Our target is a (d)CMP kinase from the FCB group of bacteria, an enzyme that phosphorylates CMP and dCMP. The site is mostly helical, with loops and strands alongside, and mixes hydrophobic surface with many charged side chains.

Here is the target sequence: MCASSVITVSGLSGSGTTTVCELVAERSGFRYINAGAIFRTLAGEDGLSLAEFGQRAEADAGVDRRLDDRLAREAAEEKGGVILEGRLTGWMSIRYQQEALKVWLEADIEARAKRVAGREGQSPAEARLAIEQRERSEGIRYAANYGIDIRDLSPYDLVIDSVRHTPAELAQRILADRRLVAETDPTVQL

And here is our starting design, a 91-residue minibinder: MSDRERILAYIDIFEKLANLAVMDALTKLFEAFAAFLKKSGLFSPAQVKRLSDAFQVFKMADRGYLQNDEDYDEAKKEFKSILAEFRKALQ

Predicted complex (target, then binder):
Amino acid sequence: MCASSVITVSGLSGSGTTTVCELVAERSGFRYINAGAIFRTLAGEDGLSLAEFGQRAEADAGVDRRLDDRLAREAAEEKGGVILEGRLTGWMSIRYQQEALKVWLEADIEARAKRVAGREGQSPAEARLAIEQRERSEGIRYAANYGIDIRDLSPYDLVIDSVRHTPAELAQRILADRRLVAETDPTVQL
Amino acid sequence: MSDRERILAYIDIFEKLANLAVMDALTKLFEAFAAFLKKSGLFSPAQVKRLSDAFQVFKMADRGYLQNDEDYDEAKKEFKSILAEFRKALQ
């Protein structure tokens, strides 16, 4: 383990990744970054709205590379530790040779559908269909652009059941992992 | 079928299907809808652009560029809100 720590957190829609990432960040002082934040940042740097940048992303495969390069750079330059939330962040840490604790939050489709349905007041059946279609859309892009099957969990150091545990328990499990330098909050070291 | 009636039929479809995230079908349907909106003249180019932009953001969320659940929900909600504005304008 080097002096800085990188945690990647991935999971399918409704698996609770955002809540867990926020708790890990709060308890560790690690900087929390997700792929959407990078997308918004690059759009802003180009002087484009999200819609305009999205159109560029559809027309120019280079946008995906800029996103990946920027995320990798942010992780590499962060001295106090970073949490990267995203479907591909575990896979990209390998491709960028970034040492990271790679976490997958596992939840079955029924549990994920219930969580999504509760947020929007839709039926679990409607939520299930929505999740399945969204995952298919994302999967097409990942396969086409990177040759990655997101359901291949072989890269992950931790595959944790997010259905049977609270977000707080999941965060504690991540922070307790011996591969992580997380017991030392960078702000506390000052 | 009048232009007004056809636009309302499109809005009905989008309101029902946006919750189901059937984005491939929605994308093809939206291209036809946007073209018809432009041809009809019932909404300004700025109004059509606003709807198209909201759909584009929703599509980006669905394709995994805006991956967290909150960003996805917000993008969908914004698109549906603009559809409701269009419906109200036709009543």
């Amino acid at each position: 383990m080097c002096a800085s720590s990188v945690i990647t957190v991935s999971g399918l829609s409704g698996s609770g990744t955002t809540t867990v990432c926020e708790l890990v960040a709060e308890r560790s002082g690690f900087r929390y970054i997700n792929a959407g934040a990078i997308f918004r940042t690059l759009a802003g740097e180009d002087g484009l709205s999200l819609a305009e940048f999205g159109q560029r992303a559809e027309a120019d495969a280079g946008v995906d590379r800029r996103l990946d390069d920027r995320l990798a750079r942010e992780a590499a330059e962060e001295k106090g530790g970073v949490i990267l939330e995203g479907r591909l962040t575990g896979w990209m840490s390998i491709r960028y040779q970034q040492e990271a604790l790679k976490v997958w939050l596992e939840a079955d489709i029924e549990a994920r559908a219930k969580r999504v349905a509760g947020r929007e007041g839709q039926s679990p059946a409607e939520a299930r269909l929505a999740i399945e279609q969204r995952e298919r859309s994302e999967g097409i892009r990942y396969a086409a652009n990177y040759g990655i099957d997101i359901r291949d969990l072989s890269p992950y150091d931790l595959v944790i059941d997010s259905v049977r545990h609270t977000p707080a328990e999941l965060a504690q499990r991540i922070l307790a992992d011996r591969r992580l330098v997380a017991e030392t909050d960078p702000t506390v070291q000052l | 079928m009048s232009d007004r009636e056809r636009i309302l039929a499109y809005i009905d479809i989008f309101e029902k299907l946006a919750n189901l995230a059937v984005m491939d079908a929605l994308t093809k349907l939206f291209e036809a809808f946007a073209a018809f909106l432009k041809k009809s003249g019932l909404f300004s180019p700025a109004q059509v652009k606003r709807l198209s932009d909201a759909f584009q953001v929703f599509k980006m969320a669905d394709r995994g560029y805006l991956q967290n659940d909150e960003d996805y929900d917000e993008a969908k909600k914004e698109f549906k809100s603009i559809l409701a504005e269009f419906r109200k304008a036709l009543q």

No experiment stands behind these structures or binding outcomes; they are all predictions. Each mutant is built on the running best, and its mutations are dropped unless I say we keep them. Mutations are always in the binder, and I'll flag their partners as target residues.

## Mutant 1

We begin with K59->R and L66->I. K59 packs against target E58 and forms a salt bridge with it, while L66, in a loop, rests on target G36 and F39. If I had to sum up the prediction in a word, it'd be worse.

Arginine keeps the bridge without the packing, and isoleucine loses target G36. Its earlier branch point may fit this surface poorly, though either mutation could be responsible.

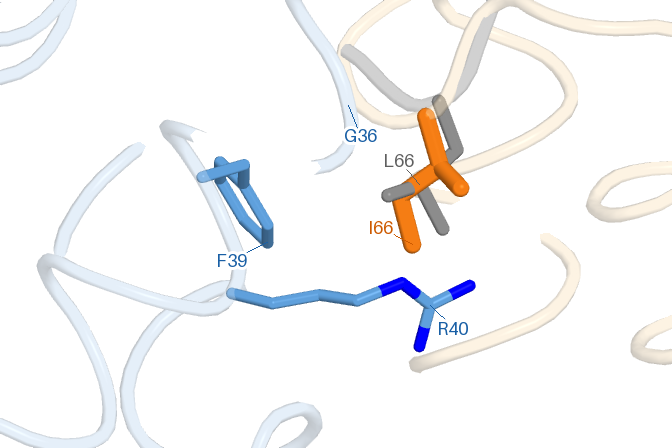
L66->I beside target G36, F39 and R40, with the old side chain gray, the new one orange and target residues blue. Dashes in these pictures mark polar contacts in a single prediction; only those that persist from model to model count as bonds in the text.

## Mutant 2

Now take D62->Q and Y65->K. D62, in helix 3, touches target R134 and hydrogen-bonds to S137. Loop residue Y65 lies against target F39, A57, L67 and R141 and hydrogen-bonds to D64. Under these mutations, the predicted interface becomes neither stronger nor weaker, so the starting design stays.

Glutamine preserves the bond to target S137. Lysine sits near the like-charged target R141 but forms a salt bridge with D64, perhaps offsetting the lost ring.

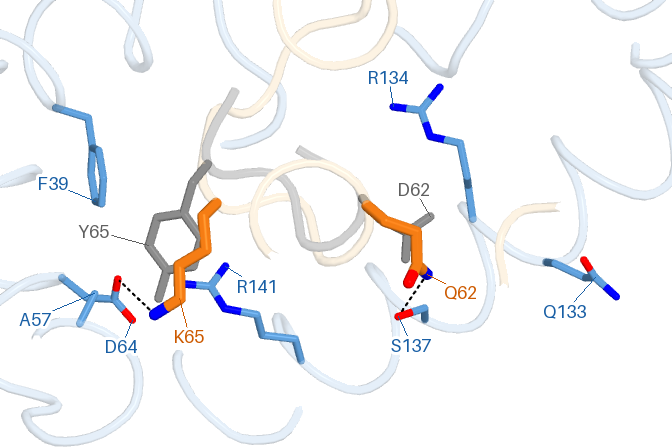
Y65->K and D62->Q with target F39, D64, S137 and R141.

## Mutant 3

Here we have Q56->N, L66->V and D71->P. Q56 touches target A51 and Q55 and hydrogen-bonds to E58; binder L66 covers target G36 and F39; binder D71 pairs with target R40. Predicted binding comes out far weaker than for the running best.

The binder can't be placed reliably, so there are no new contacts to read. Shorter side chains may fall out of reach, and proline may disturb helix 4.

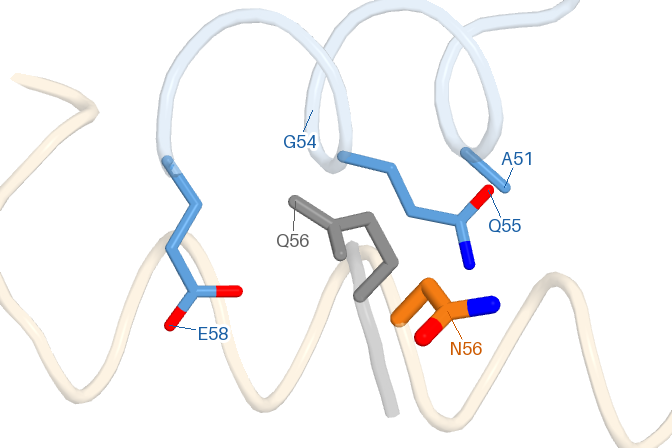
Q56->N with target A51, Q55 and E58.

## Mutant 4

Next come V57->F and Y65->M. V57, in helix 3, touches target L50 and A51, and Y65 spans the patch around target F39. In a word, the forecast is worse.

Both replacements reach target F39, but phenylalanine leaves A51, and methionine loses target A57 and the hydrogen bond to D64. Hydrophobic contact alone may not replace what tyrosine offers.

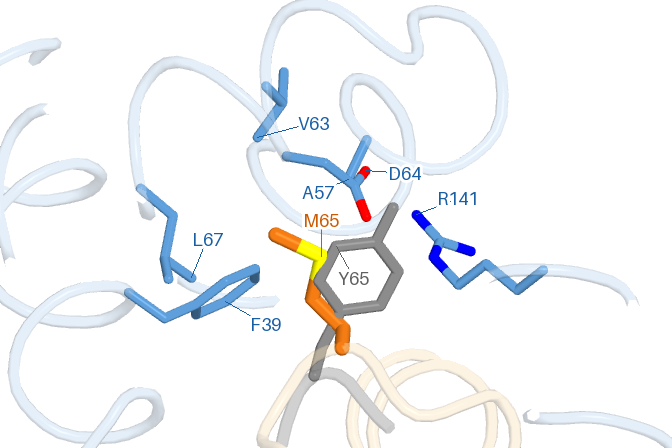
Y65->M among target F39, A57, D64 and R141.

## Mutant 5

D53->R and Q56->S both fall in helix 3. Both original residues touch target A51, and the glutamine also reaches target Q55 and E58. Under this pair, the modelled interface becomes much weaker.

Arginine still touches target A51. Serine bonds to target Q55 but gives up the packing and the bond to E58, so I suspect it is too short, although the charge reversal could matter too.

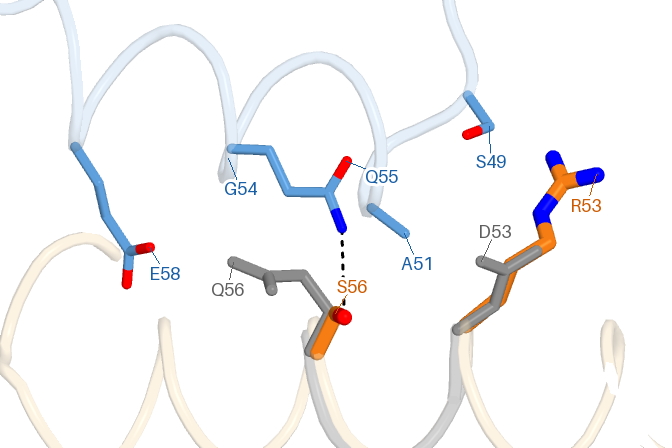
Q56->S and D53->R near target A51, Q55 and E58.

## Mutant 6

Consider R63->Q and L66->F. R63 forms a salt bridge with target E58 and a backbone hydrogen bond to R141, while L66 sits on target G36 and F39. Computed binding comes out stronger than for the running best, and we keep both.

Glutamine retains only the backbone bond. Phenylalanine holds leucine's contacts and adds target L50, and neighbouring binder G64 and Q67 gain contacts. The ring plausibly fills this hydrophobic patch and settles the loop, but we can't divide the credit.

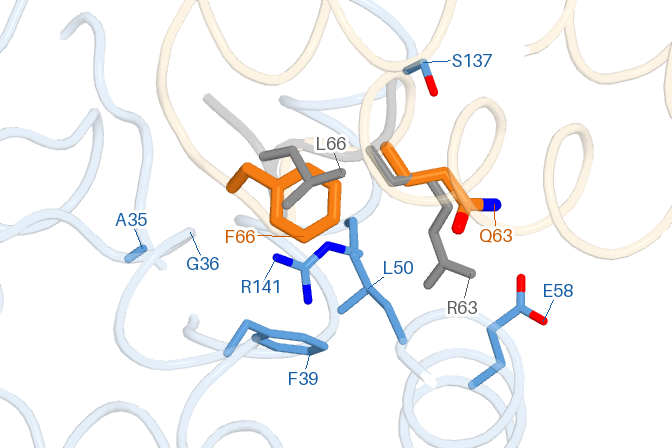
L66->F and R63->Q with target G36, F39, L50, E58 and R141.

## Mutant 7

Now M60->W and D69->L. M60 lies on target F39 and G54. D69, in helix 4, hydrogen-bonds to target S13 and the G14 backbone, and forms salt bridges with target R87, R119 and R134. My summary of this prediction is far worse.

No trustworthy complex emerges. Leucine presumably leaves those arginines without their countercharge, and tryptophan may be too bulky.

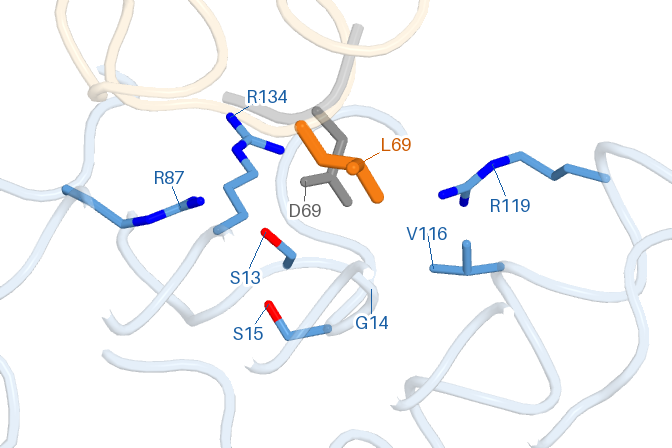
D69->L among target S13, G14, R87, R119 and R134.

## Mutant 8

This mutant combines A21->K, D53->T and D69->Q. A21 touches target A130, D53 touches target A51, and D69 occupies the target's arginine pocket. The interface is predicted to become much weaker.

Lysine's backbone bonds to target Q133, and threonine keeps target A51. Glutamine hydrogen-bonds to target S13 and R134, but the salt bridges vanish. That suggests polarity is a poor substitute for charge here.

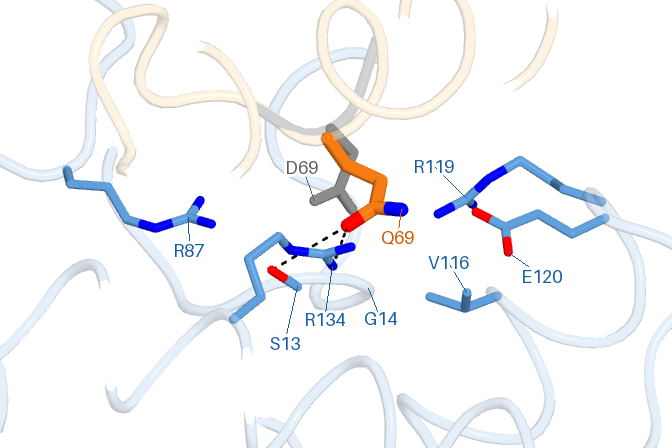
D69->Q with target S13, R87, R119 and R134.

## Mutant 9

We turn to V57->F and N68->A. V57 meets target L50 and A51, and the backbone of loop residue N68 bonds to target R134. Expected binding comes out far below that of the running best.

Phenylalanine again loses target A51. Alanine only grazes target E85 and R87, and the backbone bond disappears. Since alanine has the same backbone atoms, the loop may have shifted.

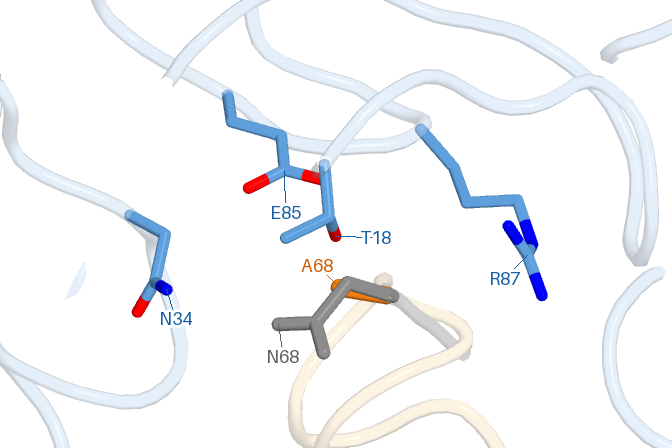
N68->A near target T18, N34, E85 and R87.

## Mutant 10

What about A21->G and D62->H? A21, in a loop, rests on target A130, and D62 hydrogen-bonds to target S137. The word for this prediction is better, and both mutations join the running best.

Glycine hardly contacts the target. Histidine keeps the bond to target S137, adds a backbone bond to it, and leans against target R134. That closer fit is my likeliest explanation, though glycine may also relax its loop.

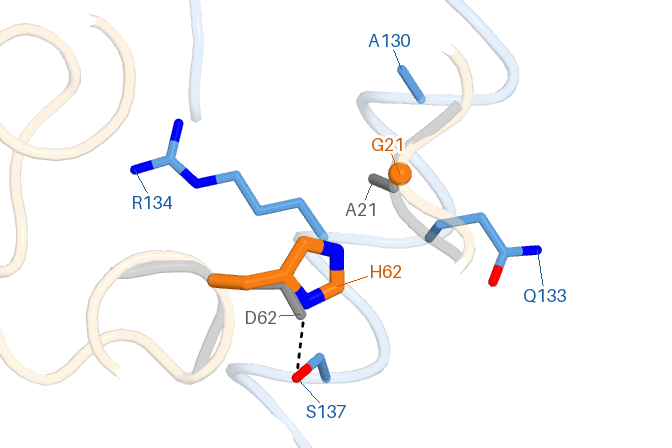
D62->H and A21->G with target A130, Q133, R134 and S137.

## Mutant 11

Here are K59->R, F66->Y and D69->P. K59 pairs with target E58, F66 covers target G36, F39 and L50, and D69 engages the target's arginines. Under these mutations, the computed interface becomes weaker.

Arginine keeps its bridge, and tyrosine stays on target F39 and L50, with a backbone bond to G36. Proline merely brushes the target, so losing the aspartate's network is probably the main cost.

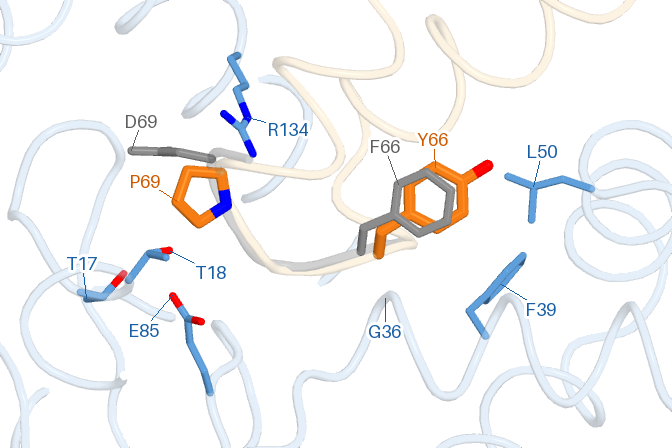
D69->P and F66->Y with target T17, G36, F39, L50 and R134.

## Mutant 12

Now V22->L, D24->E and M60->V. Neither V22 nor D24 has a lasting partner, while M60, in helix 3, touches target F39 and G54. Predicted binding comes out stronger than for the running best, so we carry all three forward.

Leucine reaches target Q133, and glutamate remains unengaged. Valine sits on target G54 and E58, while binder Q63 and Y65 gain hydrogen bonds to target E58 and the A57 backbone, respectively. A smaller side chain may let the helices settle together, though leucine could contribute as well.

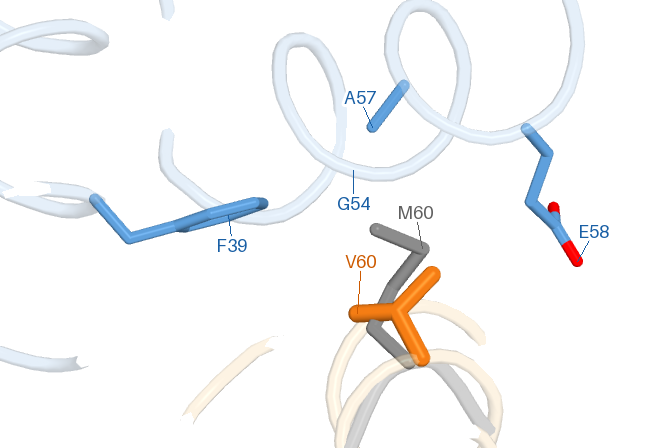
M60->V beside target F39, G54, A57 and E58.

## Mutant 13

Take A9->E, G21->S and Q56->E. A9 has no regular partner, G21 skims target A130 and Q133, and Q56 touches target A51 and Q55 and bonds to E58. Summed up in a word, the prediction is worse.

Neither E9 nor S21 engages the target. Binder E56 keeps the packing and bonds to the target Q55 backbone, but puts a negative charge beside target E58. Repulsion probably replaces a useful hydrogen bond.

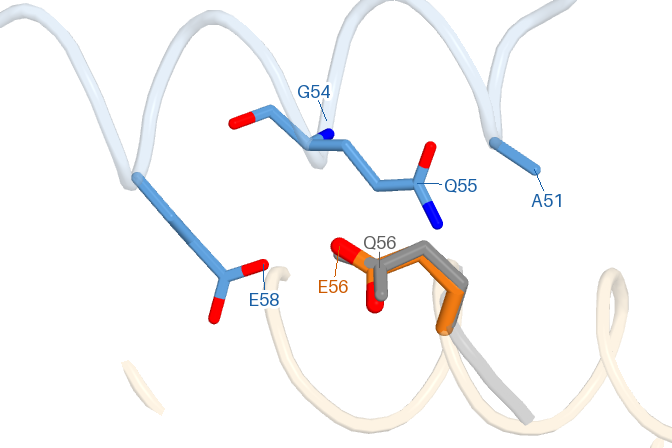
Q56->E with target A51, G54, Q55 and E58.

## Mutant 14

Next are V60->D and Y65->A. V60 touches target G54 and E58, and Y65 lies against target F39, A57 and R141. With this pair, the interface is expected to weaken.

Aspartate brings like charge near target E58, alanine retains only target F39, and binder Q63 loses its hydrogen bonds. Both repulsion and an unfilled hollow could contribute.

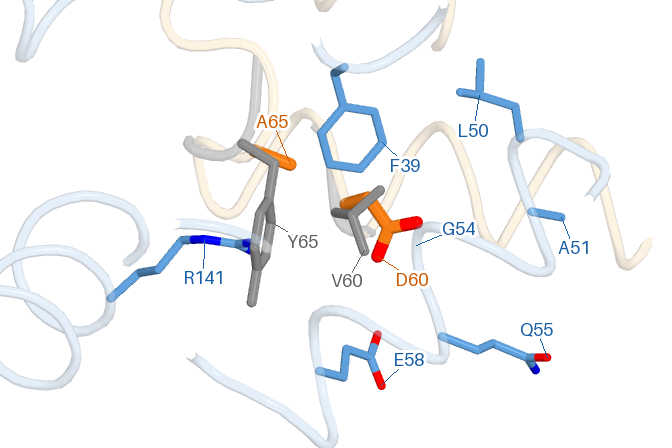
Y65->A and V60->D with target F39, G54, E58 and R141.

## Mutant 15

Consider Q63->N, Y65->I and Y72->W. Q63 bonds to target E58 and R141, Y65 bonds to the target A57 backbone, and Y72 rests on target R134. Modelled binding comes out weaker than for the running best.

Tryptophan keeps its partner. Asparagine simply packs against target R141, and isoleucine against target F39, D64 and L67. The missing hydrogen bonds seem the likeliest cause.

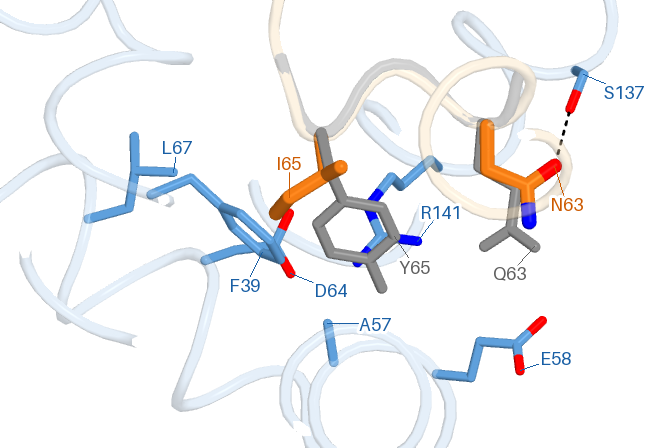
Y65->I and Q63->N with target F39, E58, D64, L67 and R141.

## Mutant 16

Now G21->V and Y65->Q. G21 lightly touches target A130 and Q133, and Y65 sits among target F39, A57 and R141. If I had to give this prediction one word, it'd be worse.

Valine only grazes target Q133. Glutamine keeps target F39 and bonds to D64 and R141, yet loses A57, while binder N19 and Q63 lose hydrogen bonds. The new bonds apparently don't repay those losses.

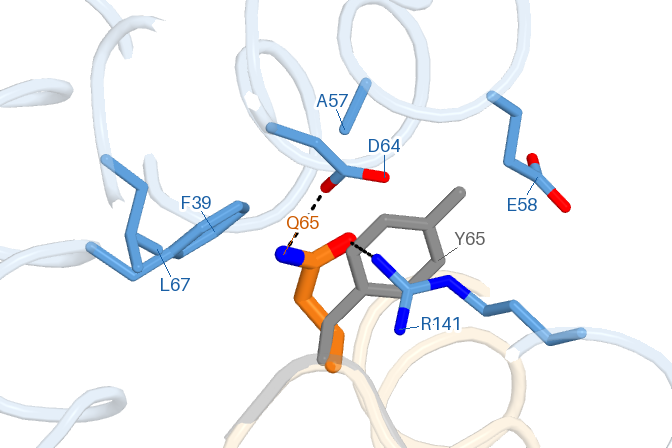
Y65->Q among target F39, A57, D64 and R141.

## What this target wants

The overall best is mutant 12, predicted to bind far better than the start. It carries A21->G, V22->L, D24->E, M60->V, D62->H, R63->Q and L66->F.

Here is its sequence: MSDRERILAYIDIFEKLANLGLMEALTKLFEAFAAFLKKSGLFSPAQVKRLSDAFQVFKVAHQGYFQNDEDYDEAKKEFKSILAEFRKALQ

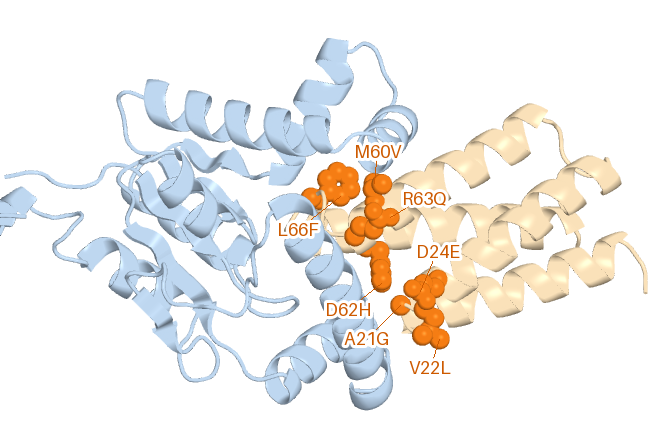
The final complex, with the target pale blue, the binder pale orange and side chains that differ from the start as orange spheres.

Because the mutations always come in groups, each lesson is an inference. First, the predictions favor aspartate at binder position 69, facing target S13, G14, R87, R119 and R134. Nearby, binder D71, D73 and K76 meet opposite charges on target R40, R119 and E120.

Second, they favor aromatic rings in the loop over target F39: phenylalanine at binder 66 and tyrosine at 65, although lysine at 65 is tolerated in one pairing. Binder G64, Q67 and N68 fasten that loop through backbone hydrogen bonds.

Third, along binder helix 3, they favor compact valines at 57 and 60, glutamines at 56 and 63 that bond to target E58, and histidine at 62 against target R134 and S137. Leucine at binder 22 adds packing on target Q133.

The predictions argue against removing the charge at binder 69, placing acids beside target E58, shortening those glutamines, or using phenylalanine at binder 57 and beta-branched side chains at 66.